# Mutations at a minibinder's interface with TsaE

A tryptophan in a surface loop is the most distinctive residue of this site on TsaE, a tRNA threonylcarbamoyladenosine biosynthesis protein from Betaproteobacteria. All structures and binding outcomes here were computed, and none was measured.

Target sequence: MASIVESDRDFELFLPDETATLEFATDFARALSPPCAIALHGELGAGKTTFVRGILRALGVDGVIKSPTYALVESYDTDIGEIHHLDAYRIESEDDFEARGGHEYFDGASVQLVEWPERIESFMPFDLHVRFVFERDGRRVFVARKGT

Starting minibinder, 94 residues: MSLAELGRAMTEAYIELKDEVEDVFAQGEPDPSEITDEDIDEALSLLEEAVRAIRRGEEPSPDLKRKAARAVIILYTVMEYGGDERLREIMRRR

In silico complex, binder last:
């Protein structure tokens, strides 16, 4: 676990429940170093929001953690600097992303956690891809430095 | 219905009802601790109705769209705040 983010190797992990997801998020957060752009993949309810909440809590964020769907982004000051949680679903093009100010959140100094990354991955690079899938009675998470 | 099937249904509804879902989010996210079993049961019924219409290529009524958008947010919240077993139990009874 200590080398999850520092490893060049892809890996996967079975997450039987929310506690397991939060423990994984805590370990992930402890290994996280800015700058880092992270693509979050998966169906609604598959664990992406739990994962984000776990990371932010582990890094000192208290209080309400809101979905960014409404506003494109929700930003947090954390123990490792700013983390930007983006929902890219409504982004239709690079021009649209620029018009919404999206590029300012990829500043080379912060962490980005991006939902619906496929809407922007053709023009925004990601350092990590984290994919949640439903599996049997829980979920499985896949972490890779390359998409898919 | 399984949790995987529920996740797919919510995703289909979210894609088709994005504007309605965002309008509900703008009004405030629900408190997970205040969501009742009755809320969940109603949300499941509304989601099923909306998804059935969407899968047939039919336009849900404006009232159904708004209700289904709230249903998606309720079910999403329950799933993302440790409610898997609670959801399985309610779905099993249906």
């Amino acid at each position: 676990m200590a080398s999850i983010v520092e490893s060049d190797r892809d890996f996967e992990l079975f997450l039987p429940d929310e506690t397991a997801t939060l423990e994984f998020a805590t370990d992930f957060a402890r290994a996280l170093s800015p700058p880092c752009a992270i693509a979050l993949h998966g169906e609604l309810g598959a664990g992406k929001t739990t994962f984000v909440r776990g990371i932010l809590r582990a890094l000192g964020v208290d209080g309400v953690i809101k979905s960014p769907t409404y506003a494109l982004v929700e930003s947090y000051d954390t123990d490792i600097g700013e983390i930007h949680h983006l929902d890219a679903y409504r982004i239709e093009s690079e021009d649209d992303f620029e018009a919404r100010g999206g590029h300012e959140y990829f500043d080379g100094a912060s962490v980005q956690l991006v939902e619906w990354p496929e809407r922007i991955e053709s023009f925004m690079p990601f350092d990590l891809h984290v994919r949640f899938v439903f599996e049997r009675d829980g979920r499985r998470v896949f972490v890779a430095r390359k998409g898919t | 219905m399984s949790l995987a099937e529920l996740g797919r249904a919510m995703t289909e509804a979210y894609i088709e009802l994005k504007d309605e879902v965002e309008d509900v989010f703008a009004q405030g996210e629900p408190d997970p601790s205040e969501i009742t079993d009755e809320d969940i049961d109603e949300a499941l019924s509304l989601l099923e109705e909306a998804v059935r219409a969407i899968r047939r290529g039919e336009e849900p009524s404006p009232d159904l769209k708004r209700k289904a958008a709230r249903a998606v947010i309720i079910l999403y919240t329950v799933m993302e705040y440790g409610g898997d077993e609670r959801l399985r139990e309610i779905m099993r009874r249906r």

Residues belong to the binder unless identified as the target's.

## M to F at position 10

Phenylalanine at this helix 1 position gave much lower predicted affinity. Like methionine, it lay against target L44, but neighboring T11 and I15 lost hydrogen bonds to the target. The rigid ring may have nudged the helix out of place.

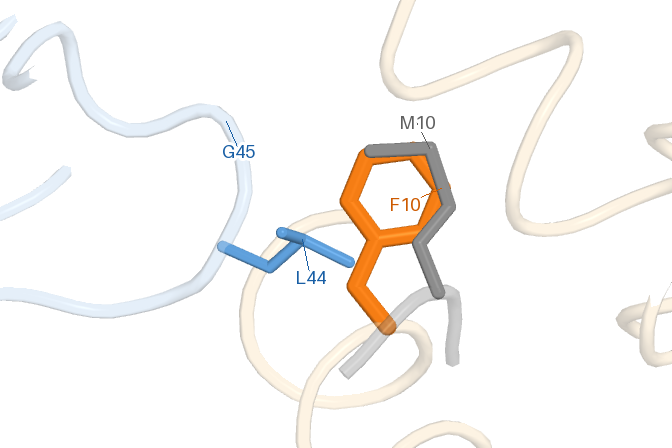
M to F at position 10 near target L44 and G45, with the old side chain gray, the new one orange and target residues blue. Here and below, any dashes link polar atoms that lie close in one sampled model; only those that persist from model to model count as bonds in the text.

## L to Y at position 3, R to Y at position 88

The design with both tyrosines was predicted to bind far more weakly. Y3 kept leucine's contact with target F134, whereas Y88, in helix 4, lost arginine's hydrogen bond to the backbone of target D137 and found no lasting partner. Either mutation could have been responsible.

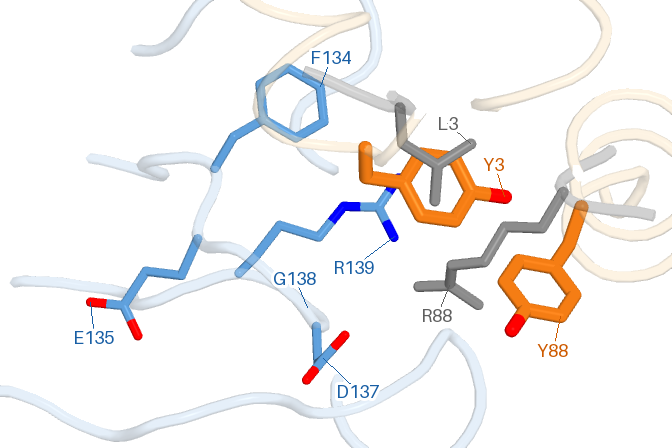
L to Y at position 3 and R to Y at position 88, with target F134, D137 and R139.

## Y to E at position 76

Glutamate here in helix 3 was predicted to improve binding and was carried forward. Tyrosine had touched target L44 and hydrogen-bonded to target T49, and glutamate kept only the first contact. The contacts do not explain the gain.

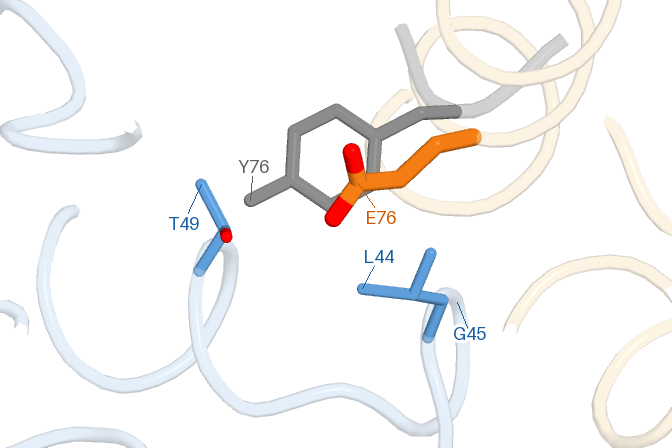
Y to E at position 76, with target L44, G45 and T49.

## Y to N at position 14, Y to K at position 81

Replacing these tyrosines left predicted affinity lower than in the best design so far. The smaller N14 still reached target L44 but no longer target Y89 or W116. In a loop, K81 lost tyrosine's packing and hydrogen bond with target R53. Losing either ring may have mattered.

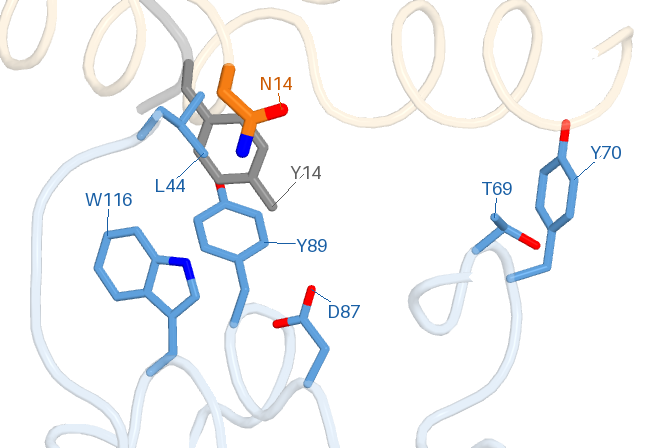
Y to N at position 14, with target L44, Y89 and W116.

## G to L at position 7

Leucine in this helix 1 position was predicted to impair binding severely. Glycine had only grazed target E43, L44 and F134, and the mutant could not be placed reliably. Leucine's shape may not have fitted the gap.

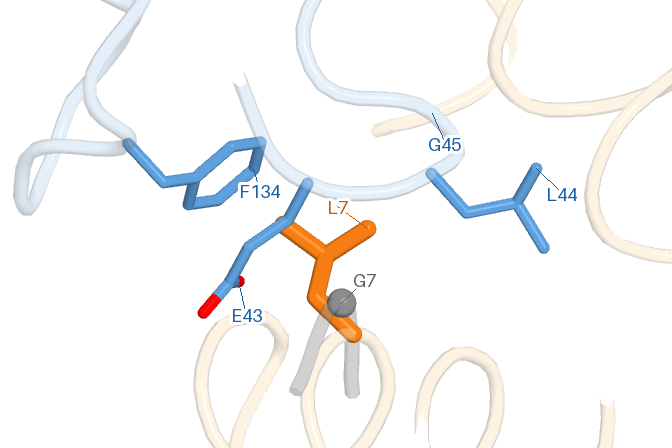
G to L at position 7, with target E43, L44 and F134.

## V to F at position 72, G to Y at position 82

Predicted affinity was far lower with these two aromatic residues. V72, in helix 3, had brushed target L44, and loop residue G82 had brushed target E18. No dependable model of the complex emerged, so crowding is only a possible explanation.

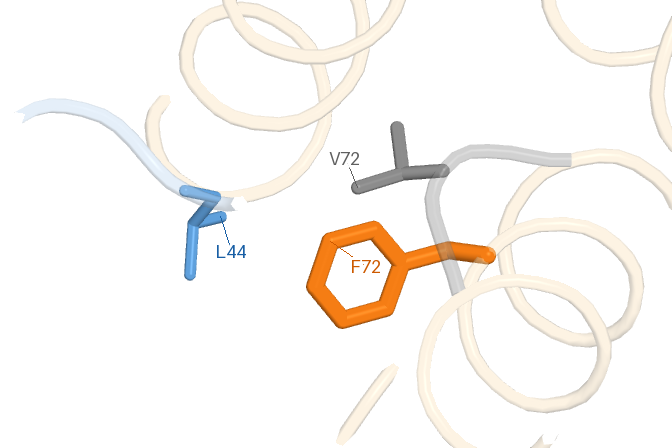
V to F at position 72, with target L44.

## D to P at position 84

With proline in helix 4, the design was predicted to bind much more weakly. Aspartate's salt bridge to target R139 gave way to simple packing, and I15 and E29 lost hydrogen bonds to the target. Both the missing charge and proline's backbone constraints could have contributed.

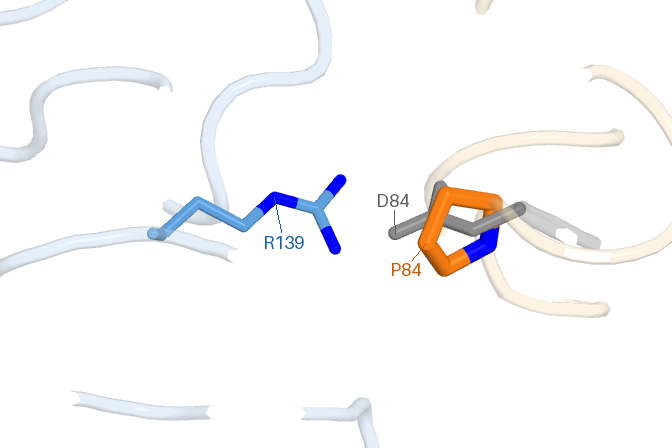
D to P at position 84, with target R139.

## L to D at position 3, G to K at position 82

Adding these two charges was predicted to impair binding greatly. D3 traded leucine's packing against target F134 for a salt bridge with target R139, while K82, like glycine, hardly met target E18. T11 and I15 also lost hydrogen bonds, and the new bridge apparently could not compensate.

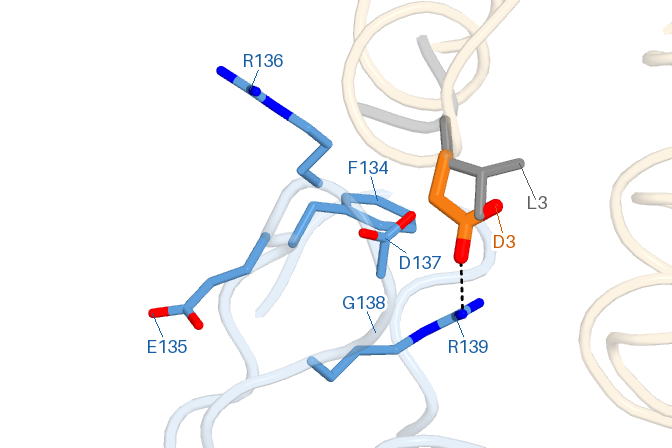
L to D at position 3, with target F134 and R139.

## G to I at position 7

Isoleucine left predicted affinity about the same and was not kept. It packed against target E43 and F134, which glycine had scarcely reached, but L3 and A4 lost their hold on target F134. Gains and losses may have cancelled.

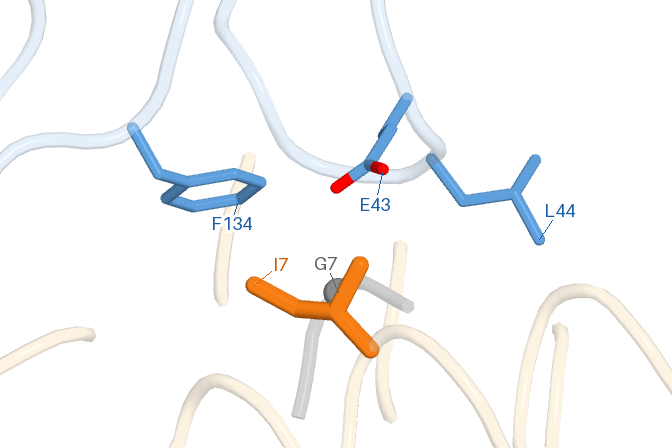
G to I at position 7, with target E43, L44 and F134.

## F to W at position 25, E to K at position 80

Tryptophan and lysine together gave much lower predicted affinity. W25, in helix 1, rested on target T69 as phenylalanine had. In helix 3, K80 lost glutamate's hydrogen bonds to target G47 and T50. The charge reversal seems the likelier cause, although it was not tested alone.

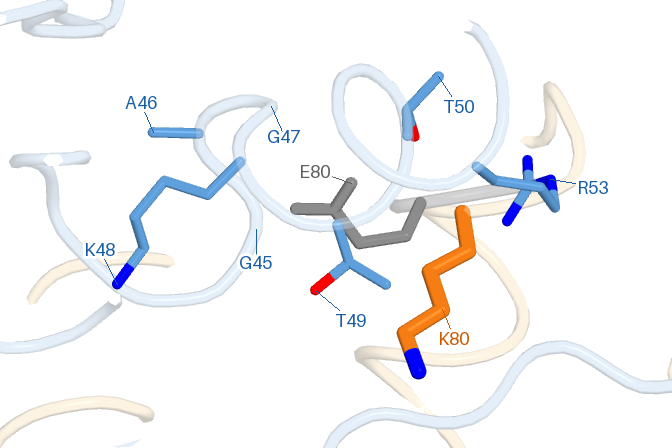
E to K at position 80, with target G47, T49, T50 and R53.

## T to Y at position 11, K to Y at position 18

With two new tyrosines in helix 1, the design was predicted to bind more tightly, and both were retained. Y11 exchanged threonine's hydrogen bonds to target E43 and L44 for packing against target W116. Lysine had touched only target Y89, while Y18 also reached target T69 and R90 and hydrogen-bonded to target D87. Broad rings plausibly suited this aromatic patch, though neither mutation can be credited separately.

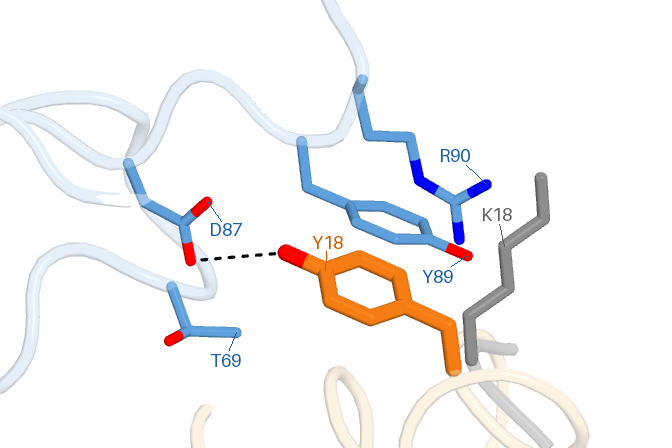
K to Y at position 18, with target T69, D87, Y89 and R90.

## E to N at position 76

Asparagine made predicted affinity much lower than in the best design so far. A hydrogen bond to the backbone of target G45 replaced glutamate's packing on target L44, and E22 lost its salt bridge to target R90. Since glutamate also outdid tyrosine, its charge may have mattered.

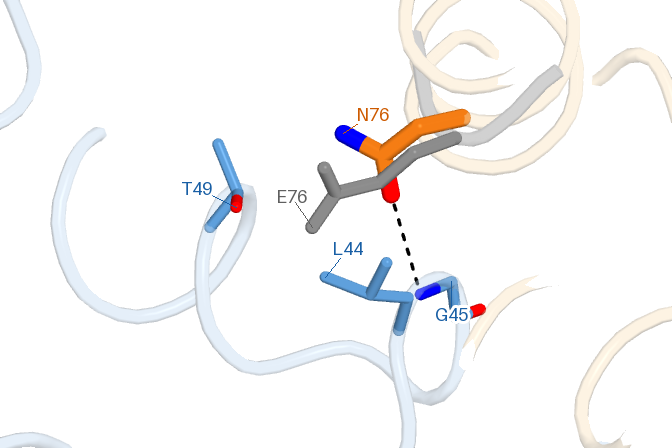
E to N at position 76, with target L44, G45 and T49.

## G to S at position 7

Predicted affinity was higher with serine, which was carried forward. Where glycine had made little contact, S7 hydrogen-bonded to the backbone of target L44 and rested against target F134. A small polar side chain seemed to use this gap better than leucine or isoleucine had in an earlier background.

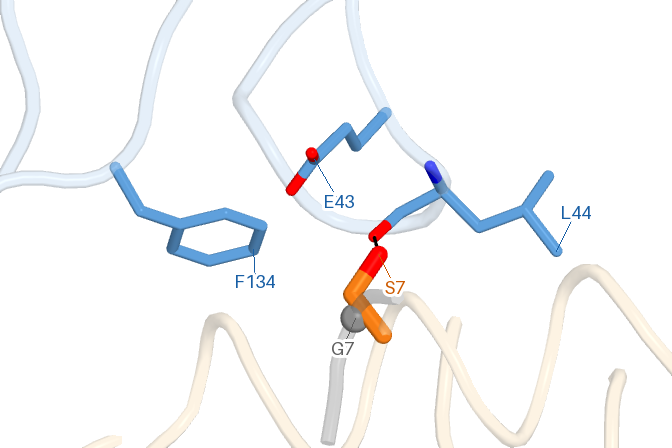
G to S at position 7, with target E43, L44 and F134.

## E to R at position 80

The arginine mutant was predicted to bind far more weakly. Glutamate had hydrogen-bonded to the backbone of target A46, G47, T49 and T50, whereas the mutant's placement was uncertain. Backbone NH groups at the start of a helix often cradle an anion, so a positive side chain was probably mismatched here.

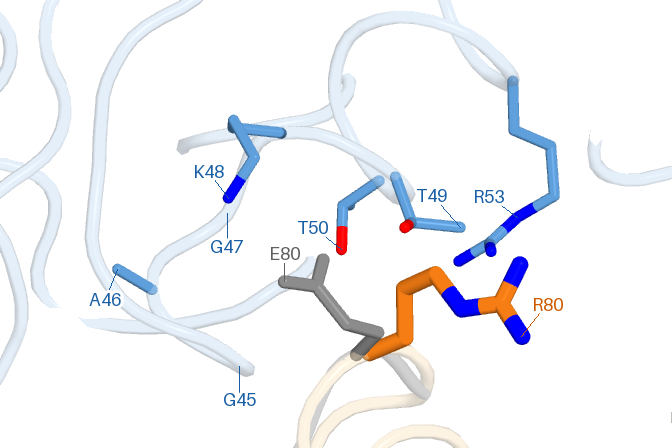
E to R at position 80, laid onto the earlier design's pose, with target G45 through T50 and R53.

## Y to A at position 81, G to Y at position 82

These adjacent loop mutations were predicted to impair binding sharply. A81 lost tyrosine's hydrogen bond and packing with target R53, and Y82 only skimmed target D137 and G138. The binder shifted, with A4 and S7 leaving target F134. The relocated ring apparently could not stand in for the original.

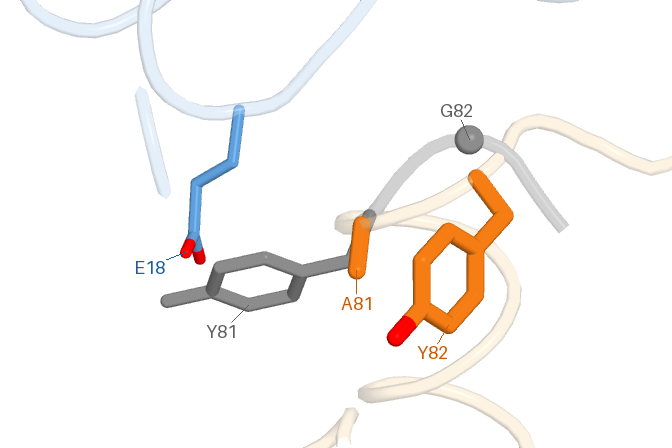
Y to A at position 81 and G to Y at position 82, with target E18 and the old binder laid onto the new pose.

## E to N at position 76, E to D at position 80

Replacing both glutamates gave far lower predicted affinity. E76 had touched target L44 and E80 the target backbone nearby, but the mutant had no reliable placement. Aspartate may have been too short, although N76 alone had already brought a large predicted loss.

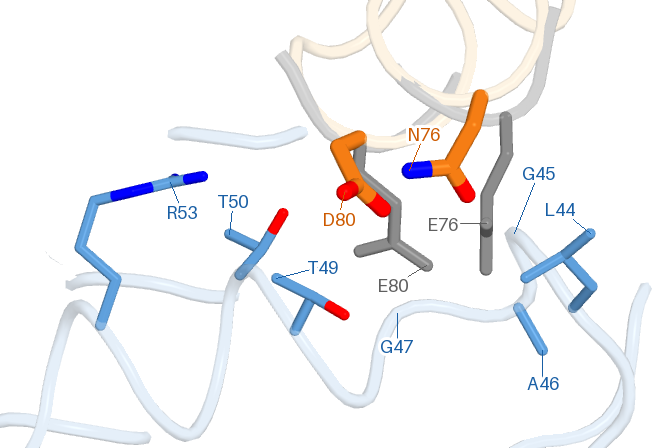
E to N at position 76 and E to D at position 80, with target L44, G47 and T50.

## A to E at position 4, A to R at position 26

Predicted affinity was essentially unchanged by these helix 1 mutations, and neither was kept. E4 and R26 preserved the alanines' contacts with target F134 and Y70, respectively, though E4 came near the like-charged target E43. The longer side chains found no new favorable partner.

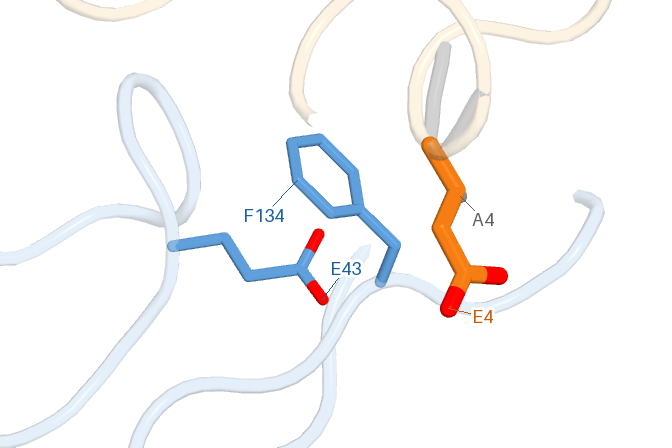
A to E at position 4, with target E43 and F134.

## The resulting design

The best design overall combined G to S at position 7, T to Y at position 11, K to Y at position 18 and Y to E at position 76. It was predicted to bind much more tightly than the starting design.

Final sequence: MSLAELSRAMYEAYIELYDEVEDVFAQGEPDPSEITDEDIDEALSLLEEAVRAIRRGEEPSPDLKRKAARAVIILETVMEYGGDERLREIMRRR

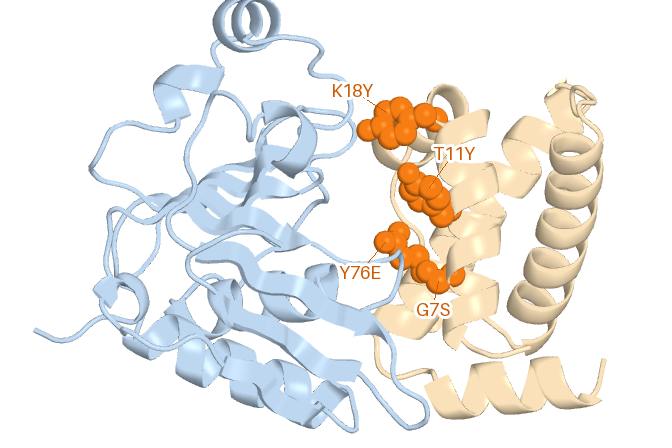
The final complex, with the target pale blue, the binder pale orange and the mutated side chains as orange spheres.

## What the predictions favored

Along helix 1, the predictions favored tyrosines at positions 11, 14 and 18, covering target L44, Y89 and W116. They preferred a small hydrogen-bonding serine at position 7 and flexible methionine over phenylalanine at position 10. L3 and A4 covered target F134, while acidic D19 and E22, never varied, paired with target R90.

Elsewhere they favored glutamate at position 80 for the target backbone between A46 and T50, glutamate at position 76 beside target L44, tyrosine at position 81 against target R53, and aspartate at position 84 opposite target R139.

They argued against a positive charge at position 80, leucine at position 7, asparagine at position 76 and proline at position 84. Every design that replaced G82 also fared much worse, though each carried a second mutation.